User: An arginine on a cysteine-rich target loop is hydrogen-bonded by the backbone of this antibody's light chain. The target is mouse RanBP-type and C3HC4-type zinc finger-containing protein 1.

Target sequence: GPLGSPEPVGWQCPGCTFINKPTRPGCEMCCRARPETYQIPASYQPDEEERARLAGEEEALRQYQQ

Starting antibody Fv: VH: QVQLQQPGAELVKPGASVKLSCKASGYTSTFAFIHWVKQRPGRGLEWIGRILIDSGITAYNEKFKSKATLTVDKPSSTAYMALSSLTSADSAVYYCARVDFYGNIQTWYWGQGTTLTVSS VL: QAVVTQESALTTSPGETVTLTCRSSTGAVTEDHLPNWVQEKPDHLFTGLIGGTSKRLPGVPARFSGSLIGDKAALTITGGQTEDEAIYFCALVIGLDNVFGGGTKLTVL

In silico complex, binder last:
């Protein structure tokens, strides 16, 4: 895309329009959940901190569902 | 079992400040909010504000912006609410509530509340 | 300022179904308002029941369900029990704020 990316990097909160990082499960500004229709781009590379957070969140969800 | 631990009571004098604590324990996700809520007899619940634990981003009810300051200490899993310039109108029970995200499901866990008495 | 309105009091009997409602002064309540329901029992014991409109929190009995009915959020207790006598609050996210209703005192006779 053009300079400044025509596509936002992340998902736009449906309630407050804030653009959140792809890996955030909820909006940093208003706490609304990431839309179920949002797909993390295949090209997105989480940094080390994000990967650790995602691993912990996957484990938490697994335990919650049991 | 997520649990939130709050001191049971605080007694302070008018004009002073107080810092109320809320310590989370048990299994929780790393993306979570801590909300603070005020309850006075006959007045229901008033939302004070929230803080995002991992970044410290806050949002406040406009009524409380000059009264309350929210902070978090991530290593100890403890959130704080400082209340300034206390008056008798600040006497109330103050709750913290933690919202965890499990996928797109938001789960609320409540503390038992701190009873703040502002008395001369 | 947005106002969230609930019935002040409702009475039911053991075994009956009762529905509590939650209305916003700003218009119809939607899933984006993230309706959540909390139960208050004596000595300030707050227990979360429902988050995100309809999602029961862990350990909450199946008789509690959340939904949207018309322009309101609703908490339905199917087959109410005497221990369900409590005050029930709803909260909505409106803009960036959370706004609590005044609470419904449920009496089970």
């Amino acid at each position: 895309g053009p300079l400044g990316s025509p596509e936002p990097v992340g998902w736009q909160c449906p309630g407050c329009t804030f653009i959140n990082k792809p890996t955030r499960p909820g909006c940093e500004m208003c706490c609304r959940a990431r839309p179920e229709t949002y797909q993390i781009p295949a090209s997105y590379q989480p940094d080390e901190e994000e990967r650790a957070r995602l691993a912990g969140e996957e484990e938490a969800l697994r335990q919650y569902q049991q | 079992q997520v649990q939130l631990q709050q001191p049971g009571a605080e007694l302070v004098k008018p004009g002073a400040s107080v810092k109320l604590s809320c310590k989370a324990s048990g299994y929780t996700s790393t993306f979570a909010f801590i909300h603070w809520v005020k309850q006075r007899p006959g007045r229901g619940l008033e939302w004070i504000g929230r803080i995002l634990i991992d970044s410290g981003i806050t949002a406040y009810n406009e009524k409380f912006k000059s009264k309350a300051t929210l902070t978090v200490d991530k290593p100890s899993s403890t959130a704080y609410m400082a209340l300034s310039s206390l008056t008798s109108a600040d006497s109330a029970v103050y709750y913290c509530a933690r919202v965890d995200f499990y996928g797109n499901i938001q789960t609320w866990y409540w503390g038992q509340g701190t009873t703040l008495t502002v008395s001369s | 300022q947005a106002v969230v309105t609930q019935e002040s009091a409702l009475t039911t009997s053991p075994g009956e179904t009762v529905t509590l409602t939650c209305r916003s002064s700003t218009g119809a309540v939607t899933e984006d308002h993230l309706p959540n329901w909390v139960q208050e029992k004596p000595d300030h014991l707050f227990t979360g029941l429902i988050g995100g409109t309809s999602k029961r929190l862990p350990g909450v009995p199946a008789r509690f369900s959340g939904s949207l009915i018309g322009d309101k959020a609703a908490l339905t207790i199917t087959g109410g029990q005497t221990e369900d006598e409590a005050i029930y609050f709803c909260a909505l996210v409106i803009g960036l704020d959370n706004v609590f209703g005044g609470g419904t005192k449920l009496t089970v006779l």

What surrounds that arginine?

Advisor: It is target Arg32. The heavy chain covers the neighbouring stretch, Arg24 to Cys31, and reaches a helix bearing Tyr64. Numbering runs sequentially along each chain. All structures and binding changes here are computed predictions rather than observations. Each trial is compared with the template, the best design so far.

User: What does heavy L52G do?

Advisor: It ranks about the same. Leu52, in CDR-H2, rests against target Glu28, while glycine makes no lasting contact, so that packing seems dispensable.

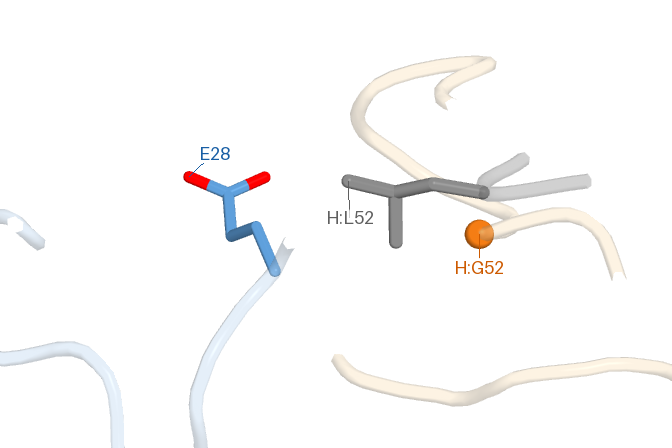
Heavy L52G beside target Glu28, with the old side chain gray, the new orange and target residues blue. Here and below, any dashes link polar atoms that lie close in one sampled model; the text follows the consensus of the predictions, so the two can differ.

User: And heavy F101L with light D32N?

Advisor: The ranking holds level. Phe101, in CDR-H3, lies against target Pro25, Gly26, Cys31 and Ala33; leucine only grazes the first two. In CDR-L1, Asn32 keeps the bond to target Arg32, understandably, since it comes from the backbone.

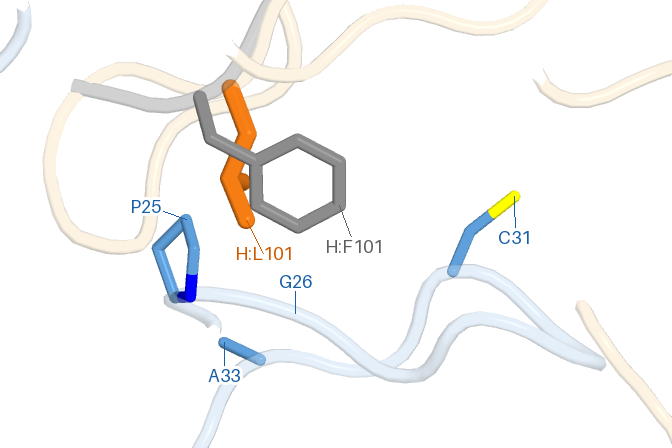
Heavy F101L with target Pro25, Gly26, Cys31 and Ala33.

User: How about heavy I57S/Y109P?

Advisor: That pair ranks worse. Ile57, in CDR-H2, brushes target Glu28 and Met29, and serine only Glu28. In CDR-H3, proline loses Tyr109's faint contact with target Tyr64. Heavy Asn104 also lets go of target Glu36. Proline might distort the loop, but neither substitution is tested alone.

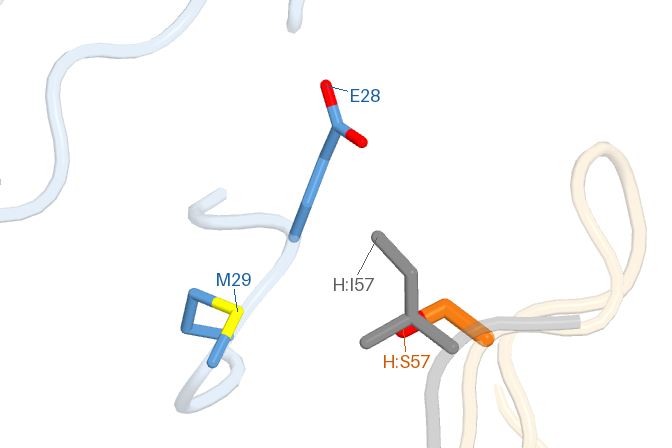
Heavy I57S near target Glu28 and Met29.

User: What about heavy L52V?

Advisor: There is no real change. Valine still meets target Glu28, and heavy Ser55 gains a hydrogen bond to it. A smaller side chain again appears acceptable.

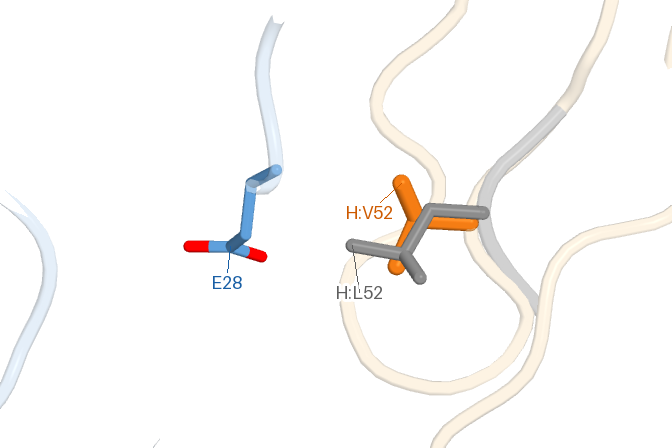
Heavy L52V beside target Glu28.

User: And heavy R50K?

Advisor: It ranks alongside the template, which is still the starting design. Like arginine, lysine at this CDR-H2 position hydrogen-bonds to the target's Met29 backbone and lies against Cys30. Both are long, positive hydrogen-bond donors.

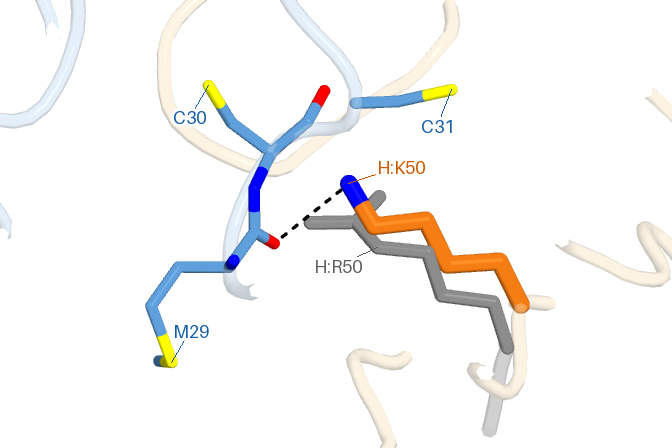
Heavy R50K with target Met29, Cys30 and Cys31.

User: What happens with heavy T107N?

Advisor: It ranks better and becomes the template. Thr107, in CDR-H3, hydrogen-bonds to target Tyr64, whereas asparagine packs against it. Light Lys55 also gains a salt bridge to target Glu36. The benefit may come from a resettled interface more than from any single contact.

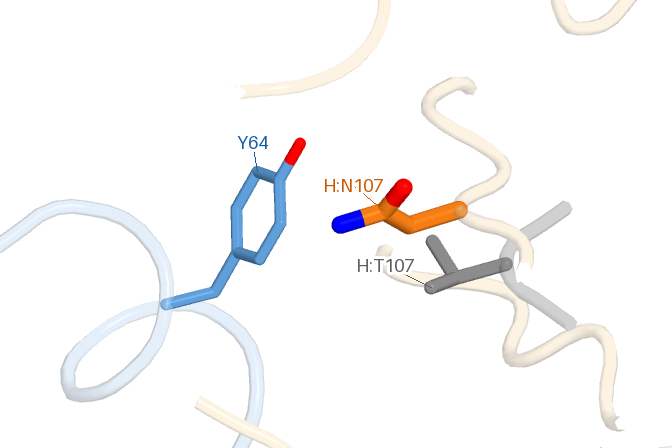
Heavy T107N beside target Tyr64.

User: What does heavy Y27W do?

Advisor: The design ranks worse. Tyr27, in CDR-H1, leans on target Gln63 in the helix, but tryptophan finds no stable partner. The larger ring may fit poorly, despite some added packing elsewhere.

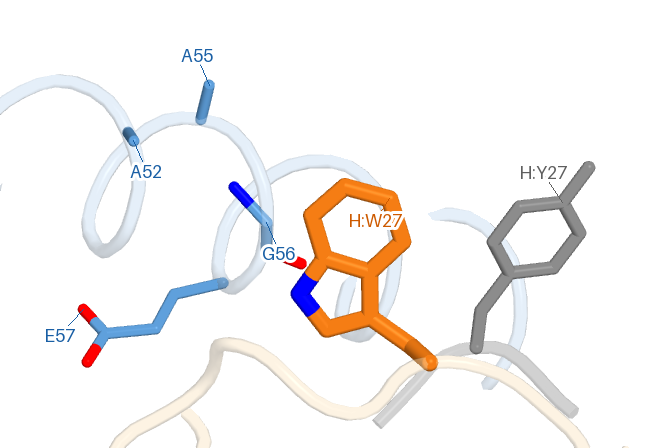
Heavy Y27W, with the old binder laid onto the new pose, and target Ala52, Ala55, Gly56 and Glu57.

User: And heavy Y27W/S29N together?

Advisor: This also ranks worse. Tryptophan again loses target Gln63. Ser29, also in CDR-H1, skims target Ala60, while asparagine skims Ala52, Arg53, Gly56 and Glu57. Tryptophan is the likelier cause, since it lowers the ranking alone.

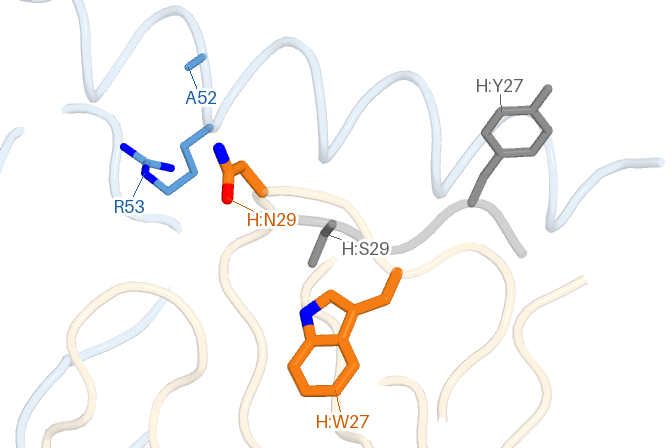
Heavy Y27W/S29N, with the old binder laid onto the new pose, and target Ala52 and Arg53.

User: What about heavy S29N with light L34E?

Advisor: Together they rank better, and both enter the template. Light Leu34, in CDR-L1, packs against target Arg32; glutamate keeps that contact, reaches Ala33 and hydrogen-bonds to its backbone. An acid plausibly suits this arginine-bearing loop. Heavy Asn29 trades a faint touch on target Ala60 for Ala52, Arg53 and Gly56, while heavy Thr30 and Phe31 engage target Glu57. Neither substitution can be credited alone.

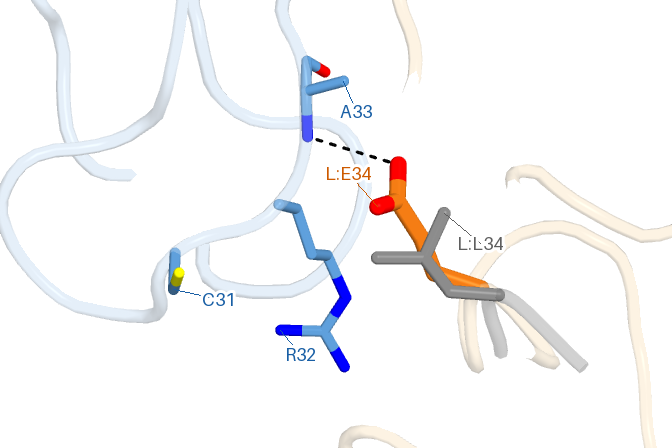
Light L34E with target Cys31, Arg32 and Ala33.

User: How does heavy Y102P fare?

Advisor: It ranks better and is carried forward. Tyr102, in CDR-H3, spreads over target Glu57, Ala60 and Tyr64; proline keeps only Tyr64. Heavy Thr28 gains a hydrogen bond to the target's Gly56 backbone and packs against Glu59, while heavy Tyr27 leaves Gln63. A compact, rigid residue may let the helix settle differently against CDR-H1.

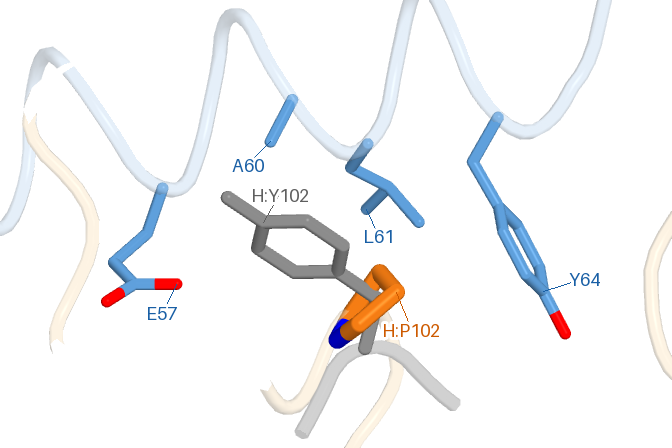
Heavy Y102P with target Glu57, Ala60, Leu61 and Tyr64.

User: And heavy L52Y?

Advisor: That ranks far worse. Tyrosine keeps leucine's contact with target Glu28 and adds Arg24, but heavy Thr28 loses the helix and heavy Phe31 loses target Gly26. Since glycine and valine are tolerated, bulk is the probable problem.

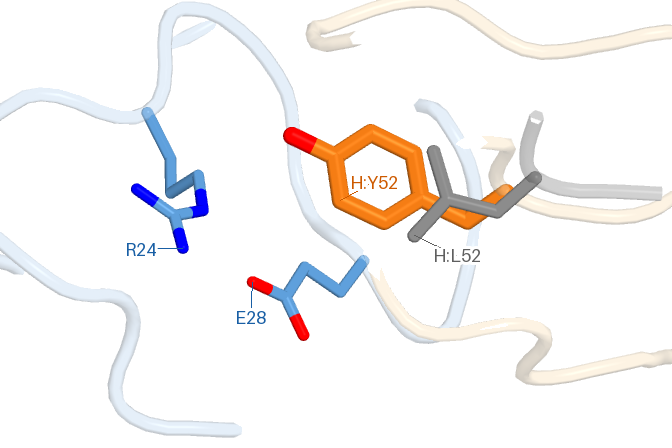
Heavy L52Y with target Arg24 and Glu28.

User: What about heavy H35V?

Advisor: The ranking hardly moves, so the template stands. His35, in CDR-H1, touches target Cys31 and valine does not. Other heavy residues cover that cysteine, perhaps making histidine redundant.

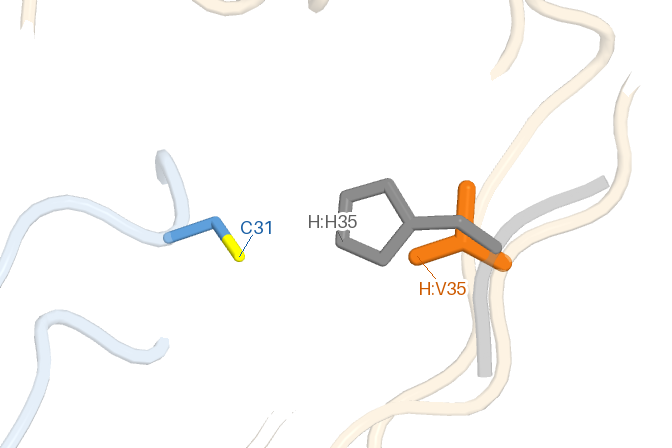
Heavy H35V near target Cys31.

User: What does heavy R50Y do?

Advisor: It ranks worse. Tyrosine keeps arginine's packing against target Cys30 and Cys31 and its bond to the Met29 backbone, adding bonds to the Glu28 and Cys30 backbones. The contacts don't explain the drop. Given lysine's result, positive charge or flexibility may matter.

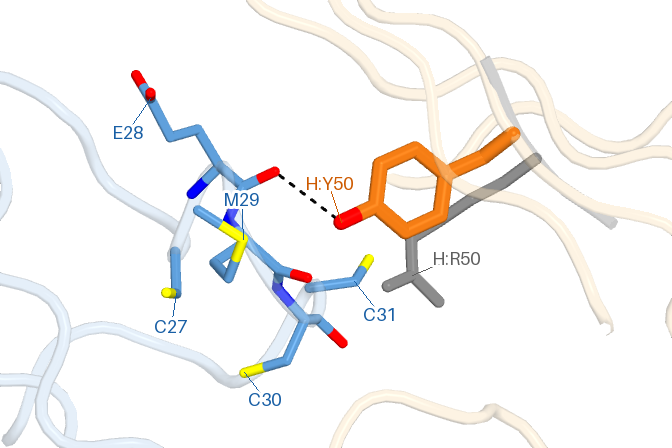
Heavy R50Y with target Cys27, Glu28, Met29, Cys30 and Cys31.

User: And heavy N29E/P102W?

Advisor: The combination ranks worse. In the template, Asn29 now hydrogen-bonds to target Arg53; glutamate, despite its complementary charge, only rests on Ala52. Tryptophan adds target Ala60 to proline's Tyr64 contact, while heavy Val99 and Gln106 lose target Cys31. Renewed bulk may displace CDR-H3, though either substitution could be responsible.

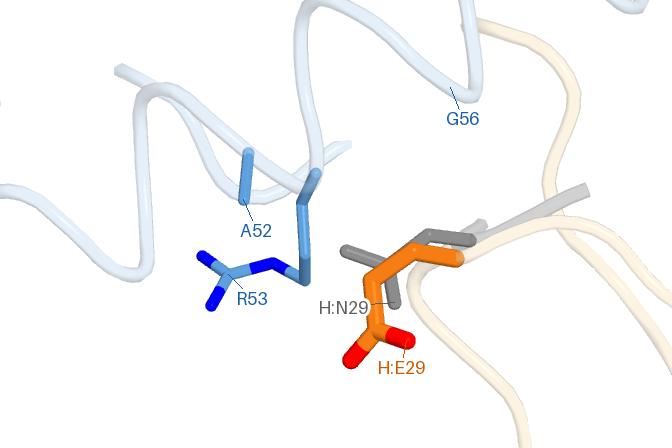
Heavy N29E with target Ala52, Arg53 and Gly56.

User: How about heavy F33L?

Advisor: The design ranks far worse. Phe33, in CDR-H1, spans target Glu28 and Cys31, whereas leucine reaches only Cys31. The broad, flat ring probably fills this space as a branched side chain cannot.

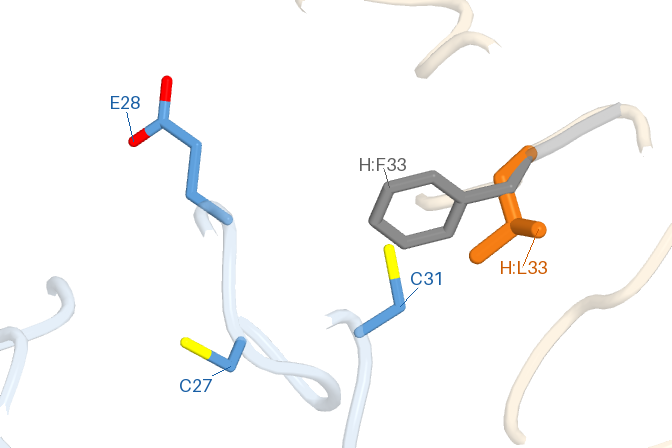
Heavy F33L with target Cys27, Glu28 and Cys31.

User: And light K55N?

Advisor: It ranks about even and is not kept. Lys55, in CDR-L2, forms a salt bridge with target Glu36, and asparagine has no persistent contact. That bridge seems to contribute little, so it is a doubtful explanation for the gain from heavy T107N.

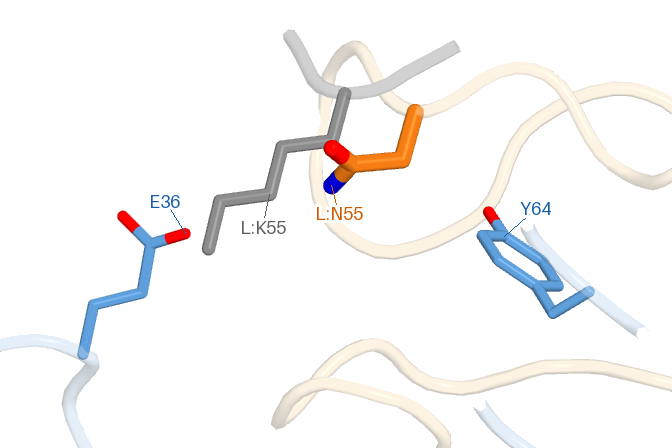
Light K55N with target Glu36 and Tyr64.

User: Which design ranks highest overall?

Advisor: The one carrying heavy S29N/Y102P/T107N and light L34E. It ranks far better than the start, with a confidently predicted interface.

Its sequence: VH: QVQLQQPGAELVKPGASVKLSCKASGYTNTFAFIHWVKQRPGRGLEWIGRILIDSGITAYNEKFKSKATLTVDKPSSTAYMALSSLTSADSAVYYCARVDFPGNIQNWYWGQGTTLTVSS VL: QAVVTQESALTTSPGETVTLTCRSSTGAVTEDHEPNWVQEKPDHLFTGLIGGTSKRLPGVPARFSGSLIGDKAALTITGGQTEDEAIYFCALVIGLDNVFGGGTKLTVL

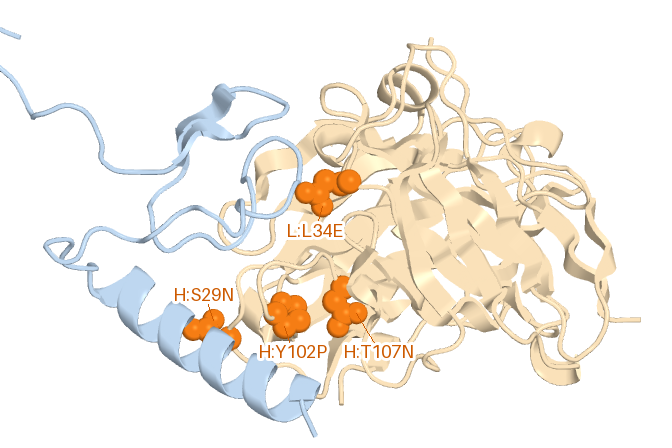
The whole final complex, target pale blue and binder pale orange, with side chains that differ from the start as orange spheres.

User: What does this target want from a binder?

Advisor: On the cysteine-rich loop, the predictions favor an aromatic ring at heavy 33 across target Glu28 and Cys31, and a long, positive side chain at heavy 50 by the Met29 backbone. The light-chain backbone at 32, 93 and 95 holds target Arg32, with glutamate alongside at light 34.

Along the helix, they favor small polar residues at heavy 28 to 30, facing target Arg53 to Glu59, and proline at heavy 102 against Tyr64. Asparagine is preferred to threonine at heavy 107, although it keeps no clear contact in the final model. Heavy Asn29 and light Glu34 are supported only as a pair.

Heavy His35 and light Lys55 look replaceable, and heavy 52 tolerates smaller residues. The predictions argue against tyrosine at heavy 50 or 52, tryptophan at heavy 27, leucine at heavy 33, and the heavy pairs I57S/Y109P and N29E/P102W. Extra contacts from a larger side chain do not reliably improve predicted binding here.